The starting design is a 94-residue minibinder that lays two of its helices against the target, the ParB N-terminal domain-containing protein from Akkermansia. Every structure and outcome here is computed by a prediction model; none has been tested in an experiment.

Target: MNKYAKAKLGEVPRSEMPQVGTCDAEESDDIPTGKLEFVSPDKLKKTQEKINKTKARGIANDWANAGKEPVLISRDNWILDGHHRVEAAKTLGKLVRVVRVDLPGRKALTKLQELEEEMDS
Starting design: QEFSEKNYDIVADKIAEMLASVLKEMGFSKDLIVFLIKKFLKKKGILKDLKDLSDKTIEDVIDKNMDDIYNKLKENAEGGESKEEAEEEYKKEQ

A model of the two together, with the target as the first chain:
Amino acid sequence: MNKYAKAKLGEVPRSEMPQVGTCDAEESDDIPTGKLEFVSPDKLKKTQEKINKTKARGIANDWANAGKEPVLISRDNWILDGHHRVEAAKTLGKLVRVVRVDLPGRKALTKLQELEEEMDS
Amino acid sequence: QEFSEKNYDIVADKIAEMLASVLKEMGFSKDLIVFLIKKFLKKKGILKDLKDLSDKTIEDVIDKNMDDIYNKLKENAEGGESKEEAEEEYKKEQ
Repeated sequence: MNKYAKAKLGEVPRSEMPQVGTCDAEESDDIPTGKLEFVSPDKLKKTQEKINKTKARGIANDWANAGKEPVLISRDNWILDGHHRVEAAKTLGKLVRVVRVDLPGRKALTKLQELEEEMDS
Repeated sequence: QEFSEKNYDIVADKIAEMLASVLKEMGFSKDLIVFLIKKFLKKKGILKDLKDLSDKTIEDVIDKNMDDIYNKLKENAEGGESKEEAEEEYKKEQ
């Protein structure tokens, strides 16, 4: 059984987060991604335990370029990829561009971990 | 490819859908939101130069204008008098 699938959302160490972005998720037939939405960053819930504030400030300072890629979120608004873009958007008072995975946060995270393992094989 | 009133409807509907989660909390009806977005797009002439209505073309328009559209809708929602005036204008034009 994959230990990462049982980690409490909001407490997942950065090293255990799947390295799967929106583009990879959209290319997979196994990941039910929706269309582009814009949402308030205050409505999004972090899965990752800690956020690098220096990286988030860098994104905020270059928002036109660094903020372009949609954040990947679950059906119930858990951030699956893009924590620093969400933090940058909060700082700027801007909406976040998102693609929603139509799975609950725990299941979505597990599916992305499985996709990451497929990509590595 | 000639754009028409129907094309403004299509783009405004898509923008309203992309903003749906944010706008739900503002208490606007969907019809009023679409009306206000269309009014903004027409006033700025945003769709005059579009070649087509492909998803990529519409996303580019939205990316360039989303902040302005959202701020305009937010102004109408947060000014109670402004919201009432917008609703009255919508009803008159029906």

On helix 1 of the binder, M18 rests against the target's F38 and also bonds to it backbone to backbone. V22 lies against V39, and E25 forms a salt bridge with K43. On helix 3, I62 and M66 cover F38 from another side, Y70 sits on L95, and two acids reach basic residues: D63 pairs with R97 and D67 with K94. The site is thus a greasy strip, F38 to V39 with L95 nearby, ringed by positive charge. Each round below applies its swaps to the reference, the best design so far.

The first round makes two swaps, M to I at position 18 and D to E at position 67. M18 covers F38, and D67 holds K94. The pair ranks lower than the reference, which stays in place. The model gives no pose clear enough to show new contacts. Both swaps keep the general chemistry, so side-chain shape and length may be what matters.

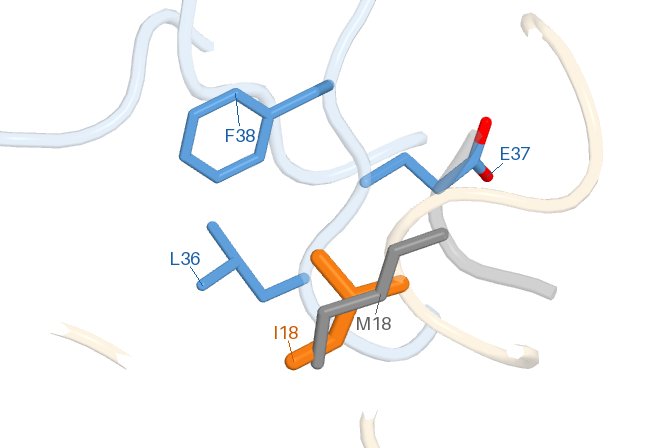
M to I at position 18, shown with the old side chain in gray, the new one in orange and the target's L36, E37 and F38 in blue. In every panel, a dashed line is a polar contact in that particular model; only those that persist from model to model count as bonds in the text.

The next round combines V to L at position 11, M to A at position 18, S to L at position 21 and Y to E at position 70. V11 has no steady contact, S21 only grazes F38 and V39, M18 covers F38, and Y70 sits on L95. Predicted binding is reduced, and the reference stands. Again no contacts can be read with confidence. A plausible reason is lost greasy surface, since alanine is much smaller than methionine and glutamate puts a charge where an aromatic ring met L95.

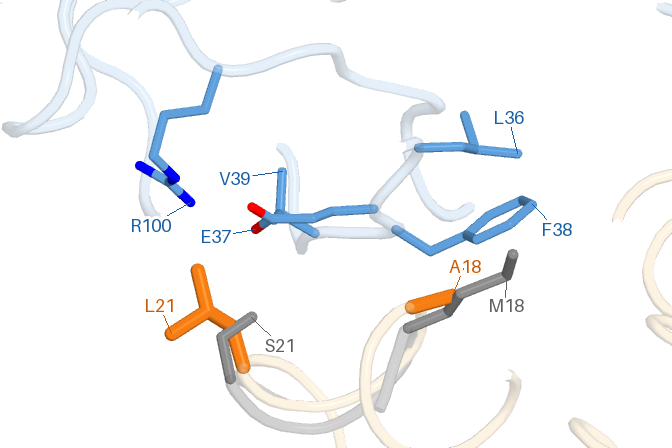
M to A at position 18 and S to L at position 21, near the target's L36, E37, F38, V39 and R100.

Now V becomes S at position 22, and E becomes K at position 84. V22 lies against V39, while E84 touches nothing on the target. This round is predicted to boost binding by a large margin, so both swaps carry forward into a new reference. The side chain of S22 now hydrogen-bonds to the backbone of F38. Nearby, S21 gains hydrogen bonds to E37 and R100, and D63 adds a salt bridge with K68. The likely reason is that a small polar side chain can satisfy the strand's backbone where valine cannot, though K84 arrived in the same round.

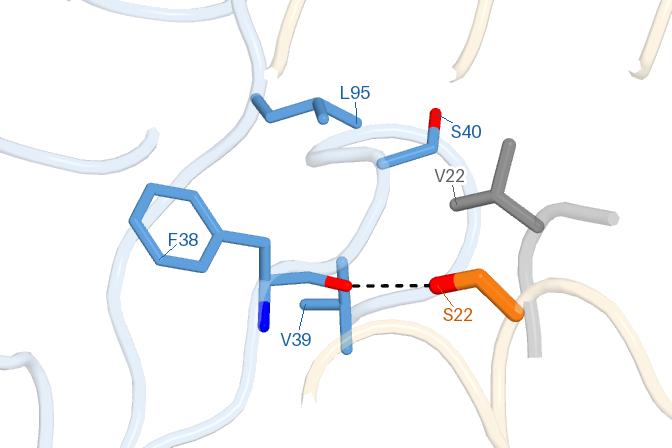
V to S at position 22, with the target's F38, V39, S40 and L95.

Three swaps follow: Q to S at position 1, S to R at position 21 and F to Y at position 28. Only S21 has target contacts, its hydrogen bonds to E37 and R100. The round ranks higher, and all three swaps join the reference. R21 forms a salt bridge with E37 and lies along R100, despite the like charge there. E25 loses its salt bridge with K43, leaving only a light touch. The new pairing with E37 probably outweighs these costs.

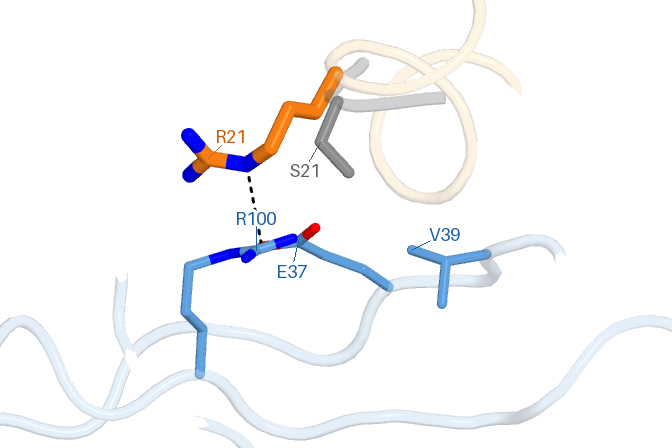
S to R at position 21, beside the target's E37, V39 and R100.

The next set is M to I at position 18, E to D at position 25, E to K at position 59 and Y to P at position 70. M18 and Y70 keep their places on F38 and L95, E25 brushes K43, and E59 now holds a salt bridge with R97. The combination is predicted to bind far more weakly, so the reference is unchanged. No trustworthy pose emerges. One likely problem is K59, which would bring a positive charge towards the positive R97.

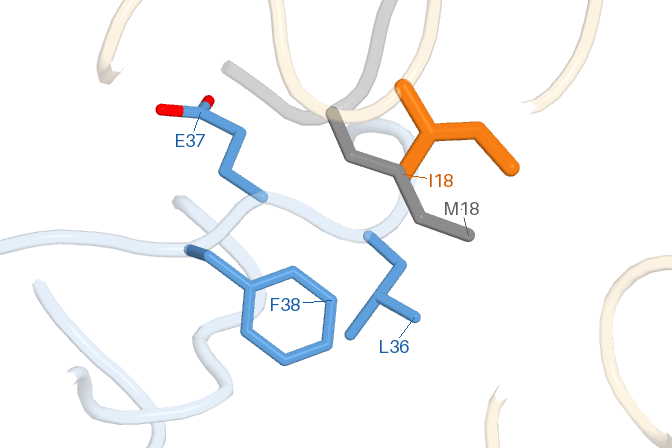
M to I at position 18, with the target's L36, E37 and F38.

A round away from the contact surface comes next: A to K at position 20, S to T at position 54 and A to D at position 77. None of the three old residues touches the target. The design ranks lower and is set aside. The new residues make no steady contacts either, and R21 even leans more closely on E37. The contacts therefore don't explain the drop.

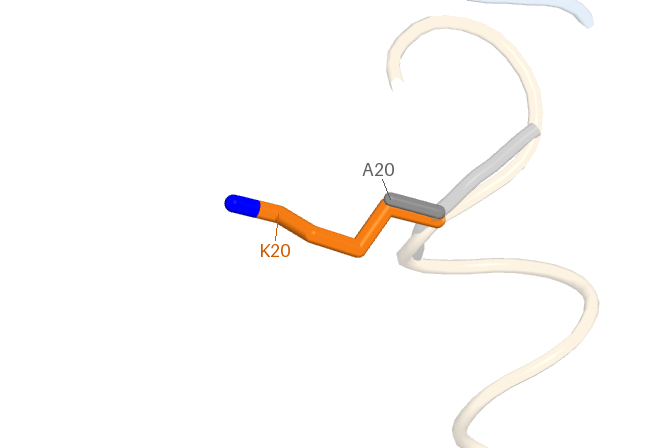
A to K at position 20, with no target residue close enough to be drawn.

Next come E to I at position 17, E to W at position 25 and E to D at position 59. In the reference, E17 pairs with K35, E25 grazes K43, and E59 pairs with R97. The round is expected to hurt binding, and the reference remains. All three new residues lack steady contacts, although R21 again settles against E37. Losing two salt bridges on a basic surface is the simplest explanation.

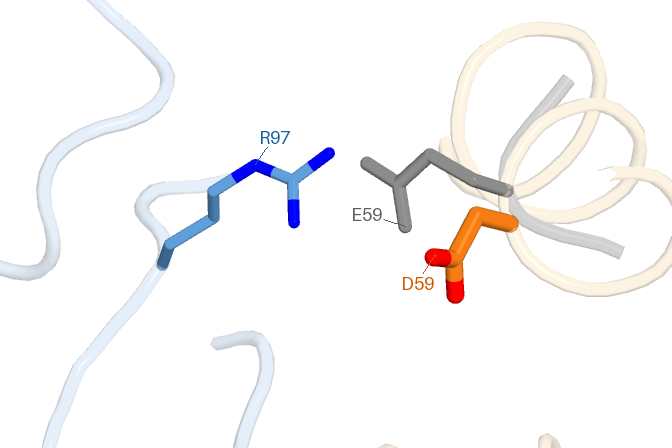
E to D at position 59, with the target's R97.

Two acids are shortened in the following round, E to D at positions 17 and 59, alongside M to S at position 18. The acids pair with K35 and R97, while M18 covers F38. Predicted binding is greatly reduced, and none of the swaps is kept. Both aspartates lose their salt bridges, perhaps because the side chain is shorter. S18 keeps the backbone bond and some contact with F38, but it offers less greasy surface, so the blame can't be divided.

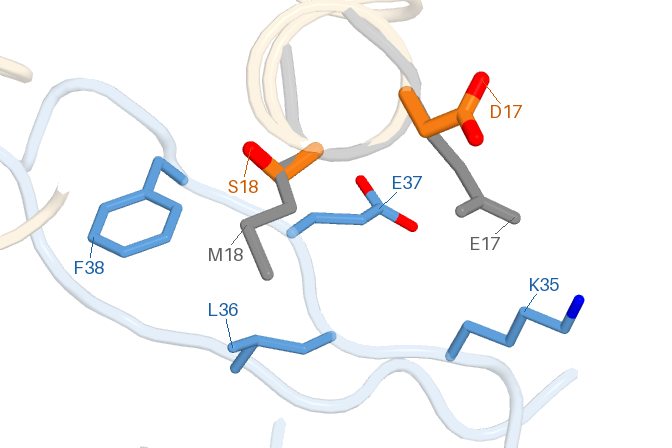
M to S at position 18 and E to D at position 17, with the target's K35, L36, E37 and F38.

Another four swaps go in together: S to I at position 22, E to S at position 25, I to Y at position 62 and D to Y at position 67. S22 bonds to the backbone of F38, E25 brushes K43, and I62 lies on F38. D67 pairs with K94, and its side chain also bonds to the backbone of L95. This design ranks far lower, leaving the reference in place. With no reliable pose, the cause stays open, but neither I22 nor Y67 can replace the polar or charged roles of the residues they displace in full.

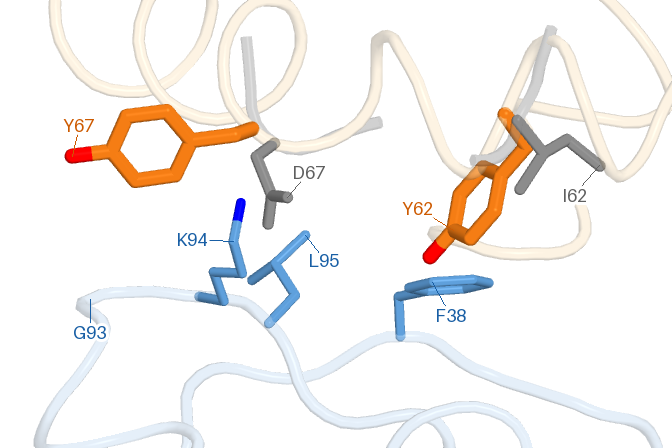
D to Y at position 67 and I to Y at position 62, laid onto the earlier design's pose, with the target's F38, G93, K94 and L95.

The next round tries R to H at position 21, E to D at position 59 and D to S at position 67. R21 pairs with E37 and lies along R100, E59 holds R97, and D67 serves both K94 and L95. The result is predicted to bind more weakly, and the reference stands. H21 still rests on E37 and R100 but without the salt bridge, D59 reaches nothing, and S67 keeps only its bond to the backbone of L95. Weaker charge pairing is the likely common thread.

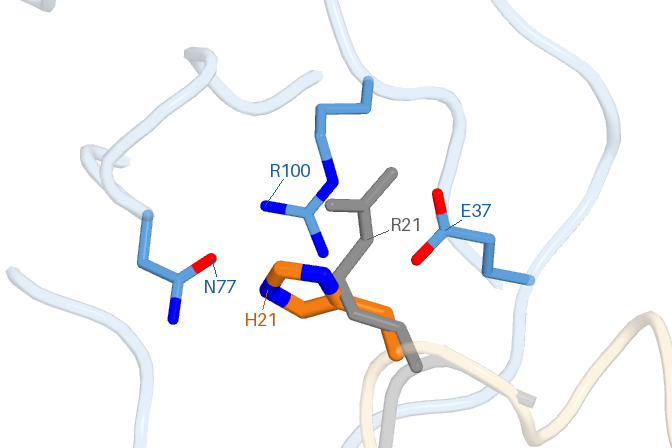
R to H at position 21, near the target's E37, N77 and R100.

Here M becomes I at position 18, S becomes G at position 22, D becomes E at position 63 and M becomes I at position 66. M18 and M66 cover F38, S22 bonds to its backbone, and D63 bridges K68 and R97. Predicted binding falls sharply, and the swaps are dropped. I18 and I66 keep the old contacts with F38, but G22 has none and E63 merely skims K68 and R97. The lost polar contacts probably matter more here than the greasy ones, which survive.

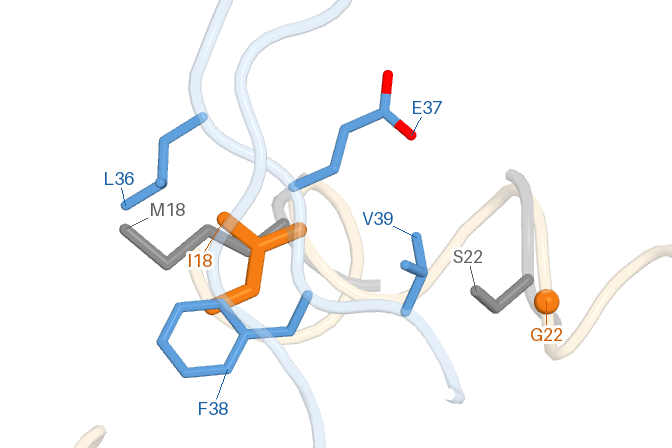
M to I at position 18 and S to G at position 22, with the target's L36, E37, F38 and V39.

Then come E to D at position 17, E to P at position 25, D to E at position 67 and Y to F at position 70. E17 pairs with K35, E25 grazes K43, D67 binds K94 and L95, and Y70 sits on L95. The round ranks lower, so the reference holds. F70 still covers L95, and E67 keeps its bond to the backbone of L95 but not its salt bridge with K94. D17 and P25 touch nothing steadily. Lost charge pairs are again a reasonable suspect.

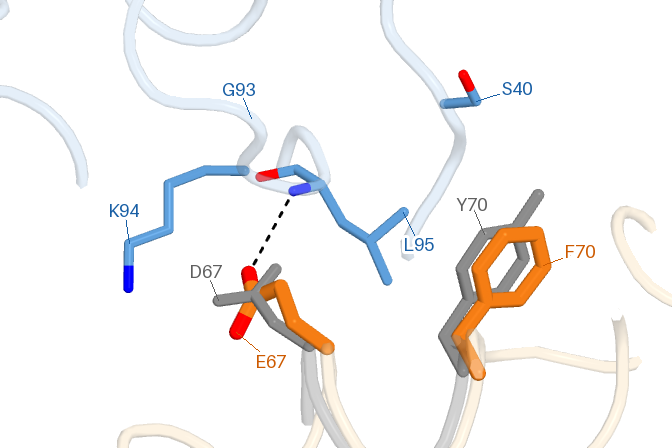
D to E at position 67 and Y to F at position 70, with the target's S40, G93, K94 and L95.

Four more swaps are D to N at position 9, A to K at position 20, I to V at position 37 and E to A at position 93. None of the old residues touches the target. Predicted binding is improved, and all four carry forward. The new residues make no contacts themselves, but E25 regains its salt bridge with K43, while the pairings of E17 and E59 are no longer steady. The contacts don't show which swap helps. K20 also appeared in an earlier, losing round, so its effect seems to depend on its company.

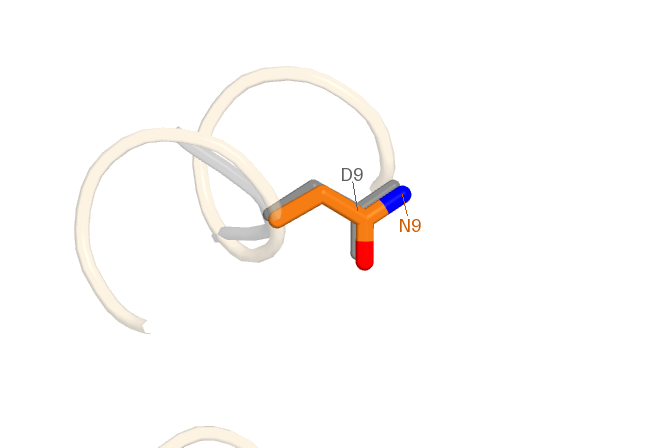
D to N at position 9, with no target residue close enough to be drawn.

The following round swaps L to M at position 19, E to D at position 59 and Y to M at position 70. L19 grazes F38 and L95, E59 now lacks a steady contact, and Y70 sits on L95. The design is predicted to bind far more weakly, and the reference keeps its place. No pose is clear enough to read. Replacing the aromatic ring at position 70 with a flexible chain may contribute.

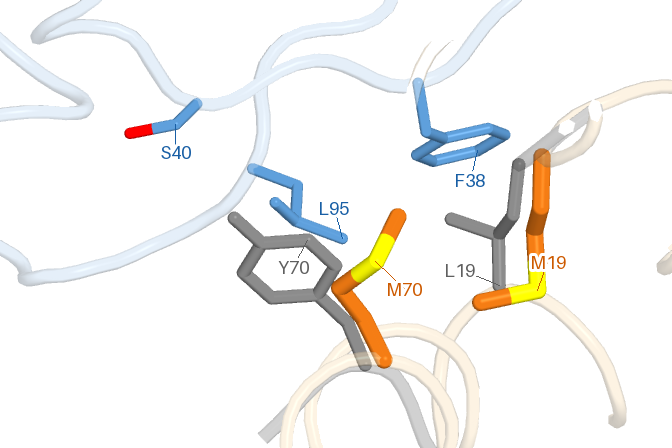
Y to M at position 70 and L to M at position 19, with the target's F38, S40 and L95.

Only two swaps make up the next round, S to V at position 22 and D to E at position 63. S22 bonds to the backbone of F38, and D63 bridges K68 and R97. Together they diminish predicted binding greatly, and neither is kept. V22 just skims F38, and E63 holds K68 but loses R97. Valine cannot make the side-chain hydrogen bond, which fits the earlier gain with serine, though E63 shares the blame.

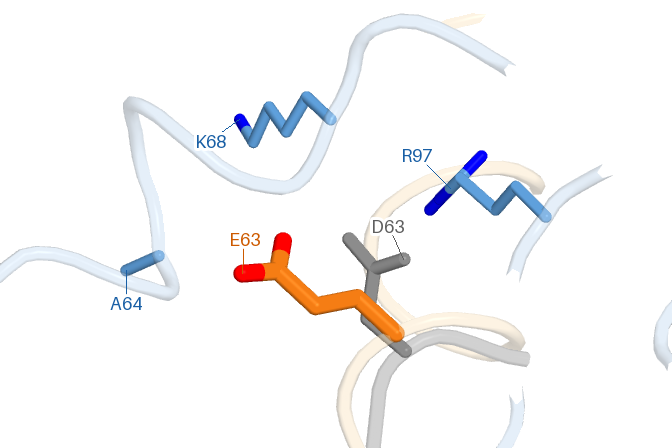
D to E at position 63, with the target's A64, K68 and R97.

Next, R becomes K at position 21, I becomes Q at position 62 and M becomes V at position 66. R21 pairs with E37 and lies along R100, while I62 and M66 cover F38. The trio ranks far lower, and the reference is untouched. K21 sits near the like-charged R100 without pairing with E37, and Q62 loses F38. V66 still covers F38 and reaches L95. Putting a polar residue at 62 probably costs greasy contact.

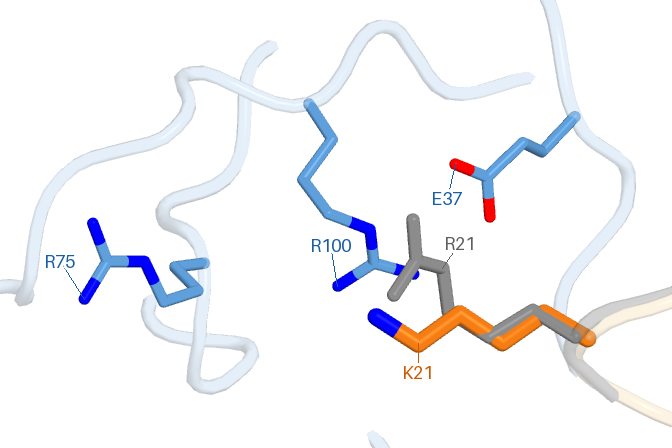
R to K at position 21, near the target's E37, R75 and R100.

The last round swaps L to F at position 19, S to G at position 22, E to L at position 59 and D to N at position 67. L19 grazes F38 and L95, S22 bonds to the backbone of F38, E59 has no steady contact, and D67 serves K94 and L95. Predicted binding is much reduced, and the reference stands. No dependable pose results. N67 lacks the charge that pairs with K94, which may be part of the problem.

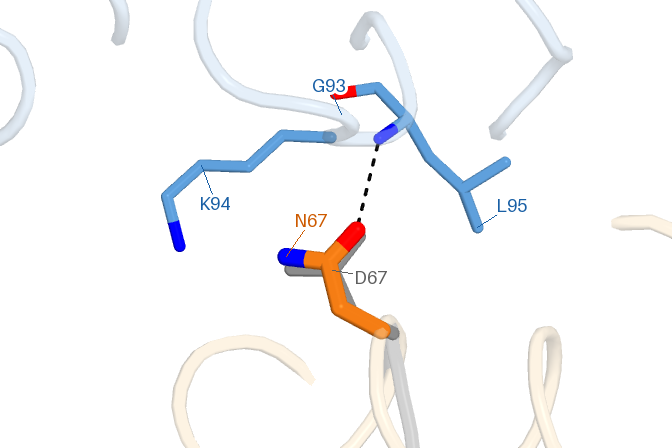
D to N at position 67, with the target's G93, K94 and L95.

The best design overall is therefore the reference set by the round with N9, K20, V37 and A93, which also carries S1, R21, S22, Y28 and K84. It is predicted to bind far more tightly than the starting design.

Best design: SEFSEKNYNIVADKIAEMLKRSLKEMGYSKDLIVFLVKKFLKKKGILKDLKDLSDKTIEDVIDKNMDDIYNKLKENAEGGESKKEAEEEYKKAQ

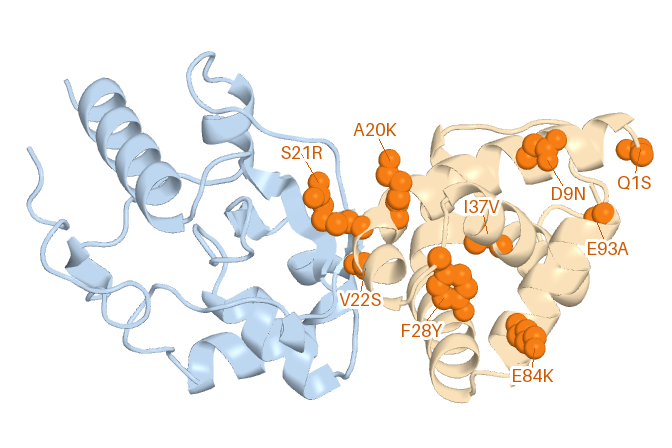
The whole complex, with the target in pale blue, the binder in pale orange and the side chains that differ from the start as orange spheres.

What this target wants, as far as the predictions show, is a greasy core with charges matched around it. M18, I62 and M66 cover F38, and Y70 covers L95, so these positions favor sizeable nonpolar or aromatic side chains. Keeping contact is not always enough, because rounds with I18 or F70 rank lower even where contact remains. Position 22 favors a small side chain that can hydrogen-bond to the backbone of F38; isoleucine, valine and glycine there all appear in losing rounds. Position 21 favors arginine, which pairs with E37, over leucine, histidine or lysine.

Around the rim, the target's K43, K68, K94 and R97 call for acids. Aspartate is favored at 63 and 67, where even glutamate appears only in losing rounds, and glutamate is favored at 25. The predictions advise against lost or reversed charges here, and against polar side chains over F38. Most of these lessons come from swaps made together, so each is a lean rather than a proof, and the gains from residues far from the target remain unexplained.